# Reading an Interface One Change at a Time: A Minibinder for a DinB Family Protein

The target is a DinB family protein from Spartinivicinus, and the sequence shown may be one domain of it. The binder is a 68-residue minibinder that meets it through two helices. The structures and the binding outcomes below are all computed, not measured, and any of them could be wrong.

Target sequence: MKATIQGSLAVLNQAFSLIQQLSIDDYQTPIAPLNSSIGQHIRHVLDHYAHLQHWEPGSVLDYDQRKRGTEIESNPAAALTQIVCLQEWLNRLLDLENQSMTLRSLVVDNPSPISCATSFQRELLFSASHAVHHYALISVILKLKKIPVDEAFGVAPATLEYQQQPLRKL

Starting design: SKAERERAELREAVVEVYNQQARVMFRRADRVKEKNGDSEETKAFLDFVLDFLDDAGFLLSDLVKKYQ

This is the structural model for those sequences.
Amino acid sequence: MKATIQGSLAVLNQAFSLIQQLSIDDYQTPIAPLNSSIGQHIRHVLDHYAHLQHWEPGSVLDYDQRKRGTEIESNPAAALTQIVCLQEWLNRLLDLENQSMTLRSLVVDNPSPISCATSFQRELLFSASHAVHHYALISVILKLKKIPVDEAFGVAPATLEYQQQPLRKL
Amino acid sequence: SKAERERAELREAVVEVYNQQARVMFRRADRVKEKNGDSEETKAFLDFVLDFLDDAGFLLSDLVKKYQ
């Protein structure tokens, strides 16, 4: 799991570096035609990781459950604090083995949720891909607002350890 | 109209984001090849780059279509 955790740490560092450069108005103000703000995308990324942070062995993972009322969408300082909290949590997991998990999810047009087997490592990989998806949308927002940003922002972090693992080849 | 200008600006922003991501990913691939030669590591990284750019292109194309 070490390489997977390092990938998420790098993904969170991208958000941290971006947010430090933004004014509050640039962070929280939506822009047409997308009608979303950078802060809204950051909140979606951080909430997704928070579901994993608060998961306990034997419990059910459910990304559809609202976890906390936060000011992350409108307050970049709150977002930075949450990122540091998540990174400290991920650093504590570096030596942990993968764990089996149950994911519960609603299916469109079905009032009964379904359950499926997954693992902590699989969900952590998904959280990183989910973040990179939102960062591409943030990059479009930044271009529309004419805010220059590091060219590596929104590019999937490439750690040599992660990319050298045989699983990628299969 | 204002709406037409916003859609044109969106298309331009999408193209710029994609091109920037492609430039960064291919520069990384060049560094991997410089370090590791024509190894299995280099091949795996190139596959990752192509998969990433396919996903980015699909995502960004869908964004443009949504606001046409």

In the starting model, helix 1 of the binder runs past several target regions. Leu10 sits against target Pro33 and Leu34, in a loop. Ala13, Val14, Glu16 and Val17 lie along the target helix that carries Ser139, Val140, Lys143 and Leu144. Further on, Gln20, Val24 and Arg27 meet Glu151, while Gln21, Met25 and Arg28 reach the loop from Gly154 to Ala156.

Helix 2 covers the other side. Phe48 and Asp51 meet target Arg168, Phe52 touches Val132 and Ala156, and Leu59 rests on His133 and Leu137. Leu63 bridges Leu34 and Val140, and Tyr67 returns to Pro33 and Leu34. The interface is therefore a greasy strip edged with charged and hydrogen-bonding groups.

In each round, one or two residues were changed and the result was compared with the parent, meaning the best design so far. A change was carried forward only if its variant became the new parent.

## Round 1: F45R/F48Y

F45R/F48Y on the binder: predicted binding was down versus the parent, which was kept. Phe45 had made no lasting contact with the target. Arg45 formed a salt bridge with target Glu161, a side-chain hydrogen bond to the backbone of Ala158, and contact with Tyr162. Tyr48 left Arg168 for Glu161 and Tyr162. Elsewhere, Gln20 lost its hydrogen bond to the Glu151 backbone, Phe52 lost Val132 and Leu63 lost Leu34. The new polar contacts probably did not repay those losses, but the pair cannot be split into separate effects.

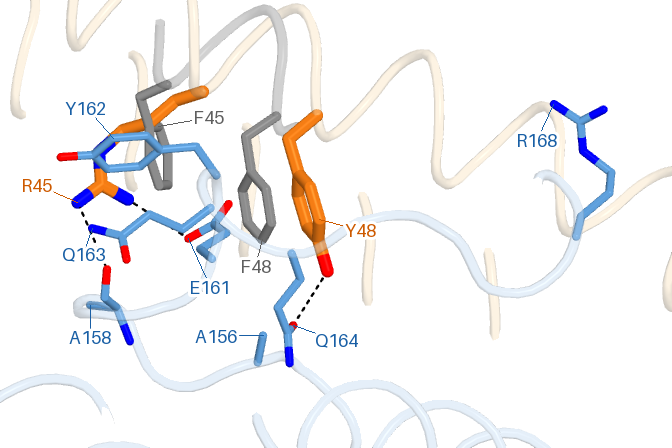
F45R/F48Y on the binder, with target residues including Ala158, Glu161, Tyr162 and Arg168; old side chains are gray, new ones orange and target residues blue. In every panel, a dashed line is a polar contact in that particular model; the text follows the consensus of the predictions, so the two can differ.

## Round 2: L10N/L63N

L10N/L63N against the target: strongly unfavorable, by prediction, so the parent stayed. In the parent, Leu10 lay on target Pro33 and Leu34, and Leu63 lay on Leu34 and Val140. The model could not place either asparagine reliably, so no new contacts can be read. A likely reason is polarity: asparagine is a poor match for a patch built from proline, leucine and valine. The two positions were changed together, so their shares are unknown.

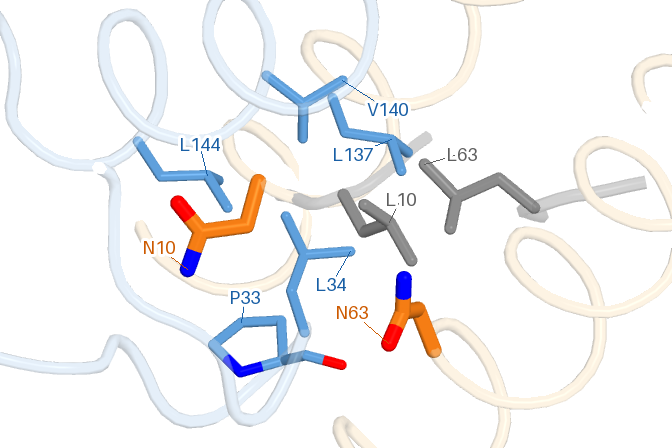
L10N/L63N on the binder, with target Pro33, Leu34, Leu137, Val140 and Leu144.

## Round 3: F45A/L59F

The modeled complex suggested that F45A/L59F, versus the parent, loosened binding to the target, and the parent remained in place. Position 45 had no lasting target contact before or after. Phe59 kept Leu59's contacts with target His133 and Leu137 and added Ala136, while Phe52 lost Val132. The larger ring may have disturbed its neighbors even as it gained a contact of its own. Since F45A came along with it, that remains a guess.

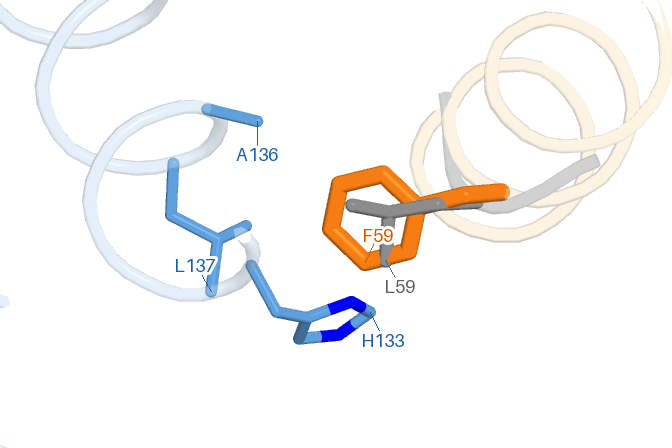
L59F on the binder, with target His133, Ala136 and Leu137.

## Round 4: A44D

The A44D variant's affinity for the target was estimated to be close to that of the parent, and the change was not carried forward. Ala44 had only grazed target Arg168. With Asp44 in place, the binder's own backbone at this position hydrogen-bonded to Gln165. That bond does not involve the new side chain, which may be why adding a negative charge here made so little difference.

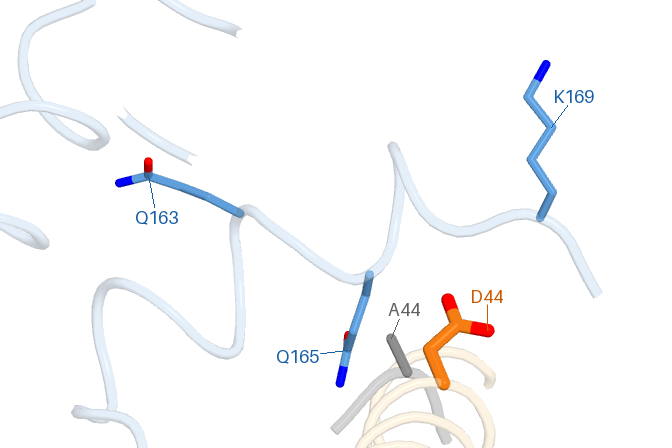
A44D on the binder, with target Gln163, Gln165 and Lys169.

## Round 5: M25W/F48W

The interaction between the target and the M25W/F48W variant was predicted to suffer badly, so the parent was retained. Met25 had rested on target Val155, and Phe48 on Arg168. Neither tryptophan could be positioned with confidence, so the model shows no replacement contacts. Both side chains are much bulkier than the ones they replaced, and crowding is a plausible cause. The round does not show whether one tryptophan or both did the harm.

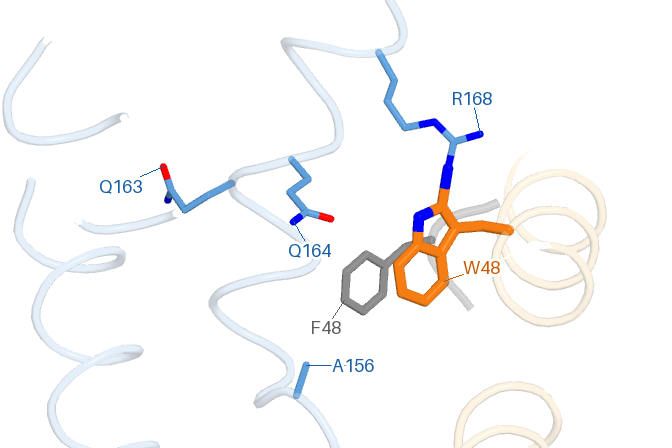
F48W on the binder, with target Ala156, Gln163, Gln164 and Arg168.

## Round 6: Q21H/A44D

Carrying Q21H/A44D, the binder was predicted to bind far better than the parent, and it became the new parent. Gln21 had hydrogen-bonded to the backbone of target Gly154 and touched Val155. His21 hydrogen-bonded instead to the backbone of Phe153 and lay against both Gly154 and Val155. Asp44 now touched Gln165. Nearby, Met25 gained Ala156, and Phe48 exchanged Arg168 for Leu160.

A44D alone had made almost no difference in Round 4, so the gain points toward Q21H. Histidine can hydrogen-bond and also offer a flat ring for packing, which suits this loop. Q21H was never tried alone, however, so the two changes may depend on each other.

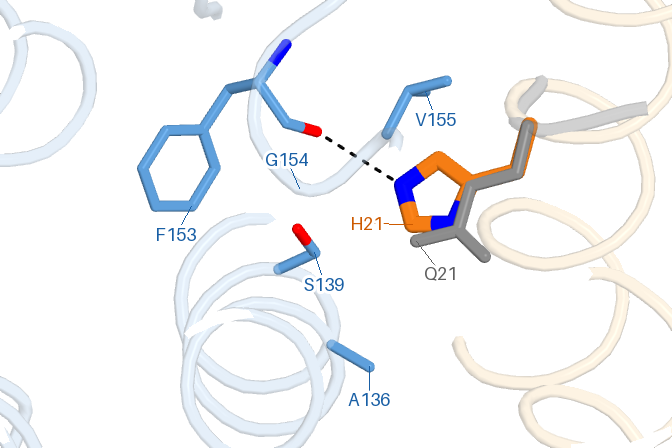
Q21H on the binder, with target Ala136, Ser139, Phe153, Gly154 and Val155.

## Round 7: V17F

V17F on the binder: predicted binding was far down versus the parent, which was unchanged. Val17 sits mid-helix against target Ser139, Val140 and Lys143. Phe17 had no dependable placement in the model, so its contacts are unknown. Phenylalanine is as greasy as this site could ask for, which makes size the likelier problem: the space that holds a small valine may not admit a ring.

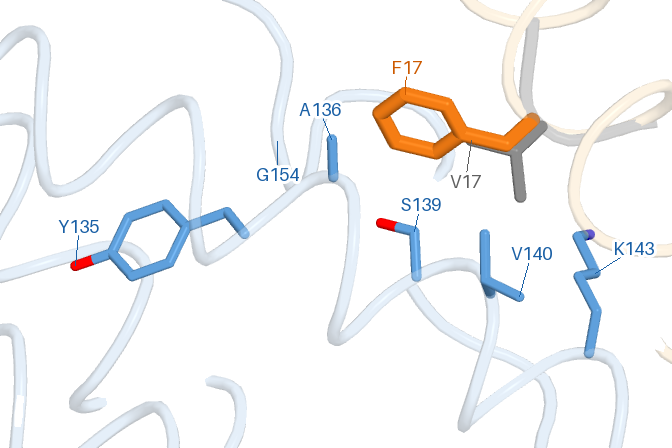
V17F on the binder, laid onto the earlier design's pose, with target Tyr135, Ala136, Ser139, Val140, Lys143 and Gly154.

## Round 8: F48E

F48E against the target: unfavorable, by prediction, and the parent stood. Since Round 6, Phe48 had been nestled among target Ala156, Leu160, Glu161 and Gln164. Glu48 only brushed Ala158 and Thr159. Met25 also lost Ala156, and Phe45 lost Glu161. The simplest inference is that a charged side chain cannot replace the greasy contact Phe48 made with Ala156 and Leu160.

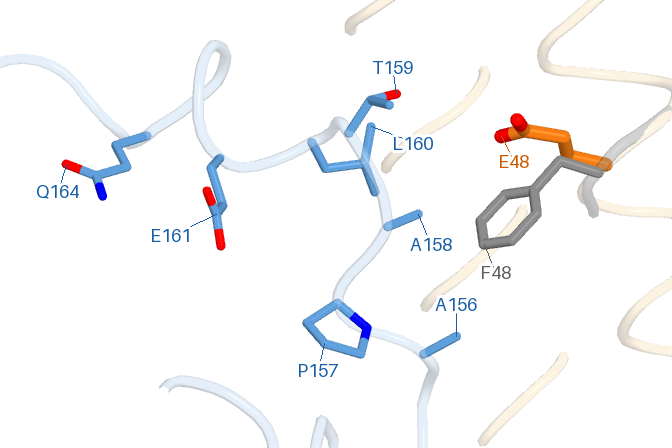
F48E on the binder, with target Ala156, Pro157, Ala158, Thr159, Leu160, Glu161 and Gln164.

## Round 9: L10F/L60K

The modeled complex suggested that L10F/L60K, versus the parent, greatly loosened binding to the target, so the parent was kept. Leu10 had lain on target Pro33 and Leu34, while Leu60 had only skimmed Ala136 and Val140. Neither new side chain could be placed with confidence. Lysine brings a charge to a greasy neighborhood, which could well be costly, but L10F may share the blame and nothing here separates them.

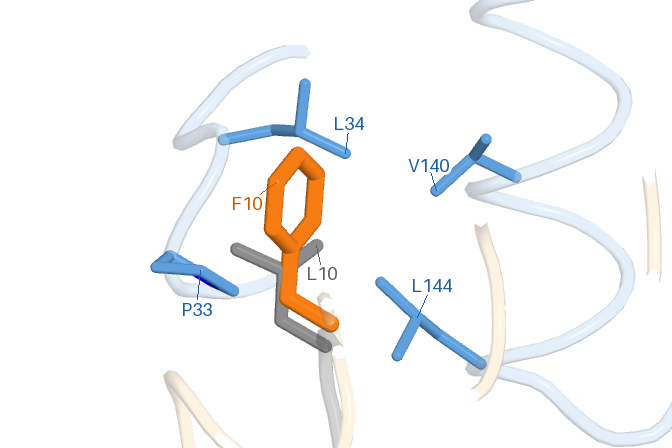
L10F on the binder, with target Pro33, Leu34, Val140 and Leu144.

## Round 10: Q20K/L60F

The Q20K/L60F variant's affinity for the target was estimated to be far lower than that of the parent, which held its place. Gln20 had hydrogen-bonded to the side chain of target Lys143 and to the backbone of Glu151. Lys20 still touched Glu151 and found the Phe153 backbone, but lost Lys143, as expected when two positive charges face each other. Phe60 settled on Ala136 and Val140, and His21 gained Ala136. Against that, Met25 lost Ala156, Phe48 lost Leu160 and Leu59 lost His133. The two changes cannot be weighed separately.

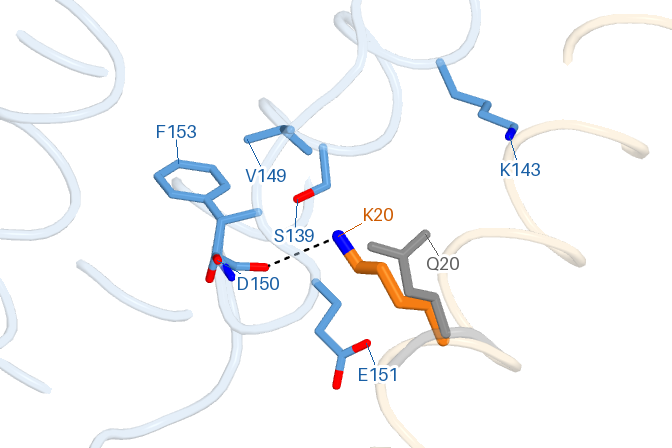
Q20K on the binder, with target Ser139, Lys143, Val149, Asp150, Glu151 and Phe153.

## Round 11: F48N

The interaction between the target and the F48N variant was predicted to suffer badly, and the parent was left as it was. Phe48's contacts with target Ala156, Leu160, Glu161 and Gln164 all vanished, and Asn48 found no lasting partner. As with F48E, Met25 lost Ala156 and Phe45 lost Glu161. Asparagine is uncharged, so charge is not needed to explain the damage. Losing a large greasy side chain appears to be enough.

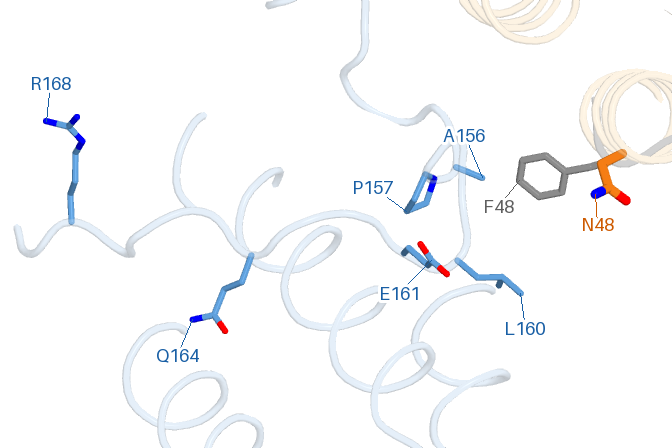
F48N on the binder, with target Ala156, Pro157, Leu160, Glu161, Gln164 and Arg168.

## Round 12: Q20N/D44Q

Carrying Q20N/D44Q, the binder was predicted to bind far worse than the parent, which remained. Asn20 kept the hydrogen bond to the backbone of target Glu151 but lost the one to Lys143. Gln44 touched Gln165 just as Asp44 had. Met25 again lost Ala156. Asparagine has the same amide group as glutamine on a shorter chain, so reach may explain the missing Lys143 bond. D44Q may still have contributed.

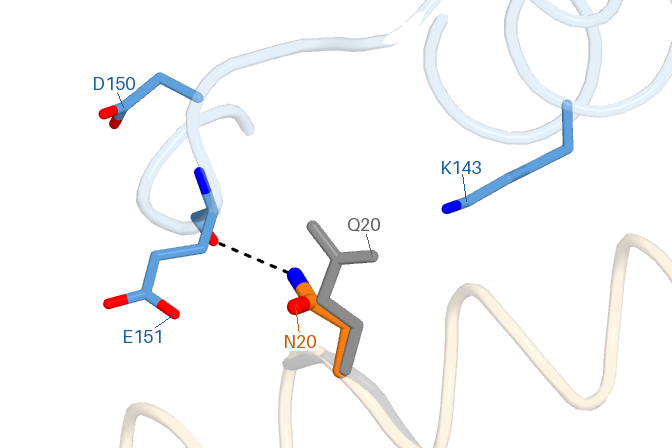
Q20N on the binder, with target Lys143, Asp150 and Glu151.

## Round 13: D55L

D55L on the binder: predicted binding was far down versus the parent, which was not replaced. Asp55 had been only marginally near target His133, and Leu55 made firmer contact with it. Yet Met25 lost Ala156, Phe48 lost Leu160 and Phe52 lost Val155. Those residues lie elsewhere in the interface, and the contacts do not explain why a change at position 55 should affect them. The lesson is one of caution: a local gain can accompany a large overall loss.

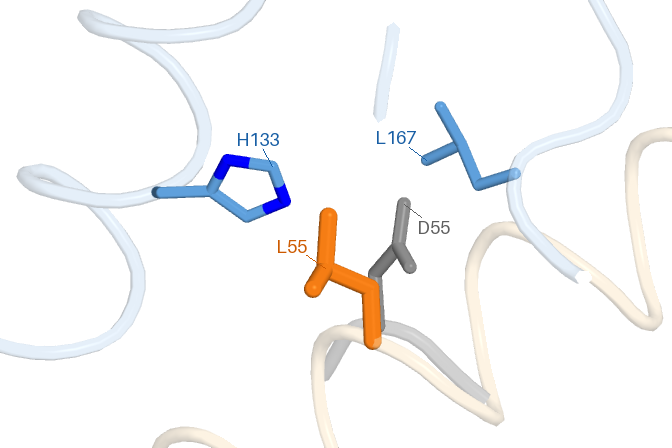
D55L on the binder, with target His133 and Leu167.

## Round 14: Y67H

Y67H against the target: favorable, by prediction, and the variant became the new parent. Tyr67, near the end of helix 2, had touched target Pro33 and Leu34 and hydrogen-bonded to the Leu34 backbone. His67 kept both contacts but hydrogen-bonded to the backbone of Pro33 instead. Glu6, on helix 1, also gained contact with Pro33. Histidine is smaller than tyrosine but keeps an aromatic ring and a polar group, which seems to suit this loop.

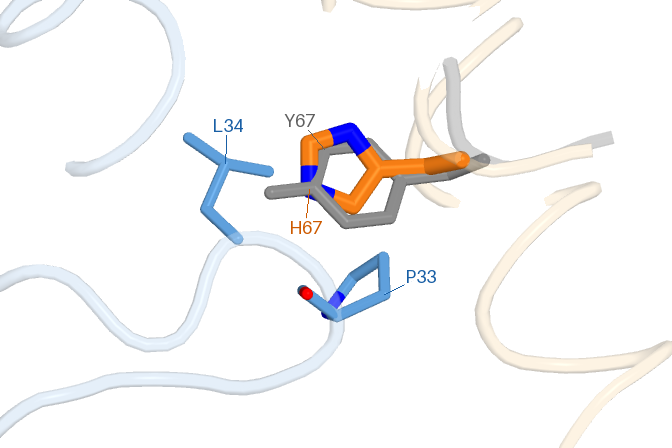
Y67H on the binder, with target Pro33 and Leu34.

## Round 15: M25L

The modeled complex suggested that M25L, versus the parent, greatly loosened binding to the target, so the parent was retained. Met25 had touched target Val155 and Ala156, and Leu25 kept only Val155. The backbone hydrogen bond from Phe45 to Glu161 disappeared, as did Phe48's contact with Leu160. Leucine is also greasy, so greasiness alone does not satisfy this site. Methionine's longer, more flexible chain may be what reaches Ala156.

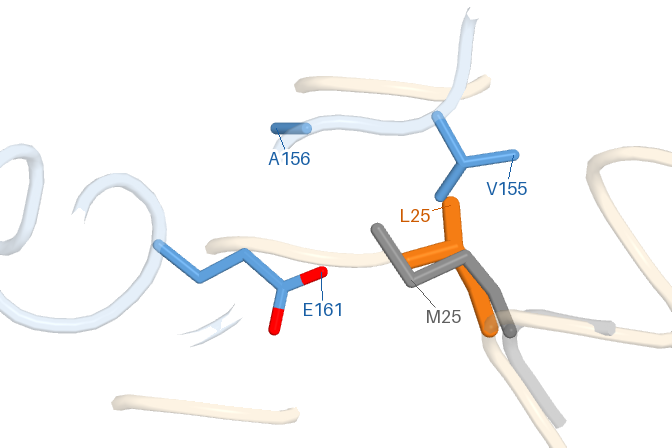
M25L on the binder, with target Val155, Ala156 and Glu161.

## Round 16: Q20L

The Q20L variant's affinity for the target was estimated to be far lower than that of the parent, which stayed. Leu20 still lay against target Glu151, but it cannot hydrogen-bond through its side chain, so the bonds to Lys143 and the Glu151 backbone were gone. His21 gained Ala136, while Val17 lost Lys143, Met25 lost Ala156 and Phe45 lost its backbone bond to Glu161. This was the first change at position 20 tried alone, and it supports the view that glutamine's polar group matters there.

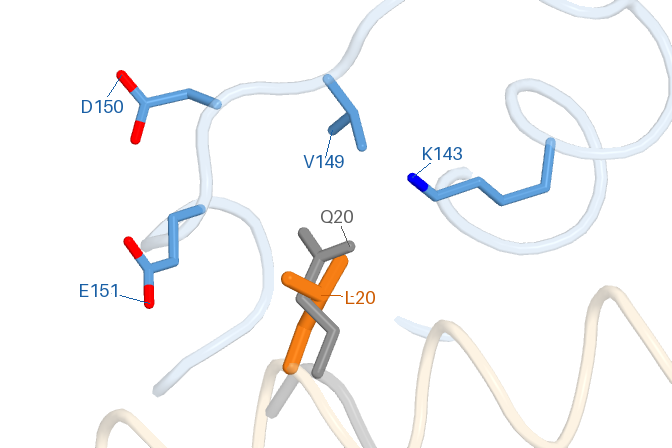
Q20L on the binder, with target Lys143, Val149, Asp150 and Glu151.

## Round 17: V14I/F52M

The interaction between the target and the V14I/F52M variant was predicted to suffer badly, and the parent was kept. Ile14 touched target Val140 just as Val14 had. Met52 held on to Ala156 but lost Val132 and Val155, which Phe52 had also covered. Met25 and Phe48 lost Ala156, and Phe45 lost its backbone bond to Glu161. The contacts point toward position 52, where a broad ring may span more of the surface, but V14I cannot be cleared.

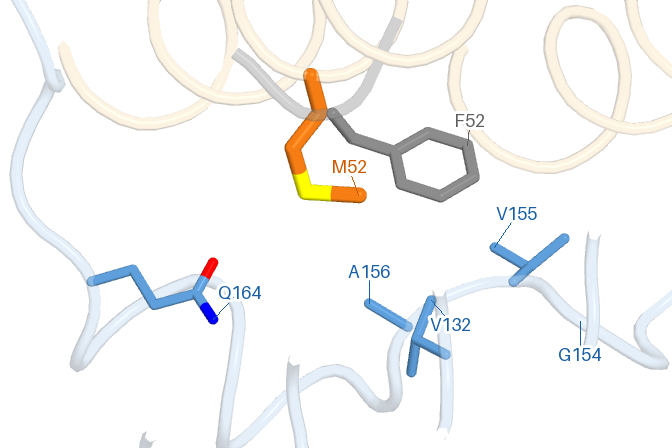
F52M on the binder, with target Val132, Gly154, Val155, Ala156 and Gln164.

## The Final Design

The best design overall is the parent from Round 14, which carries Q21H, A44D and Y67H. It is predicted to bind far better than the starting design, and its interface is modeled with confidence.

Final design: SKAERERAELREAVVEVYNQHARVMFRRADRVKEKNGDSEETKDFLDFVLDFLDDAGFLLSDLVKKHQ

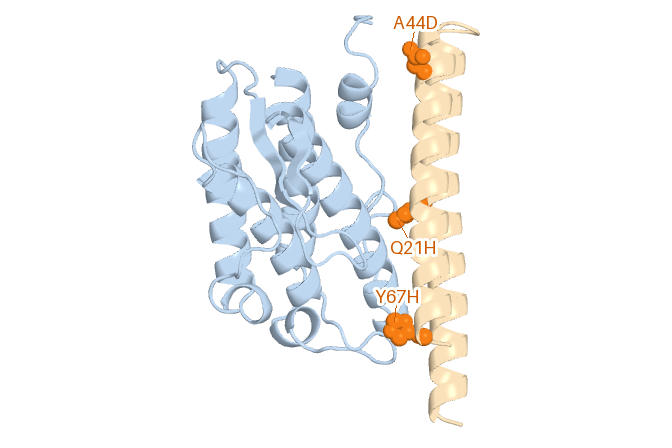
The whole final complex, with the target in pale blue, the binder in pale orange and the side chains that differ from the start as orange spheres.

## What This Target Wants from a Binder

The predictions favor a greasy core with well-placed polar contacts around it. At the target's Pro33 and Leu34, they favor leucine at binder positions 10 and 63, although every change tried there came as part of a pair. Histidine at 67 is the better-supported choice, since it was tested alone: it keeps a ring on the loop and a hydrogen bond to its backbone.

Along the target helix from Ser139 to Leu144, a small greasy residue is favored at position 17, where phenylalanine fared badly. Position 20 favors glutamine, which reaches both Lys143 and the Glu151 backbone. Lysine, asparagine and leucine each lost at least the Lys143 bond, though only leucine was tested alone.

Around Val155 and Ala156, the predictions favor methionine at 25 and phenylalanine at 48. Glutamate and asparagine each failed alone at 48, while tyrosine and tryptophan did poorly there in pairs. Phenylalanine at 52 also looks valuable, with less certainty. Histidine at 21 probably drove the largest gain, while aspartate at 44 was neutral by itself.

What to avoid follows from this: polar replacements in the greasy core, extra bulk at tight positions, and trust in a single new contact. Several variants gained a contact where they were changed and were still predicted to bind worse. Many of the weaker variants also lost the contact between Met25 and target Ala156. That makes it a useful warning sign, though not a proven cause.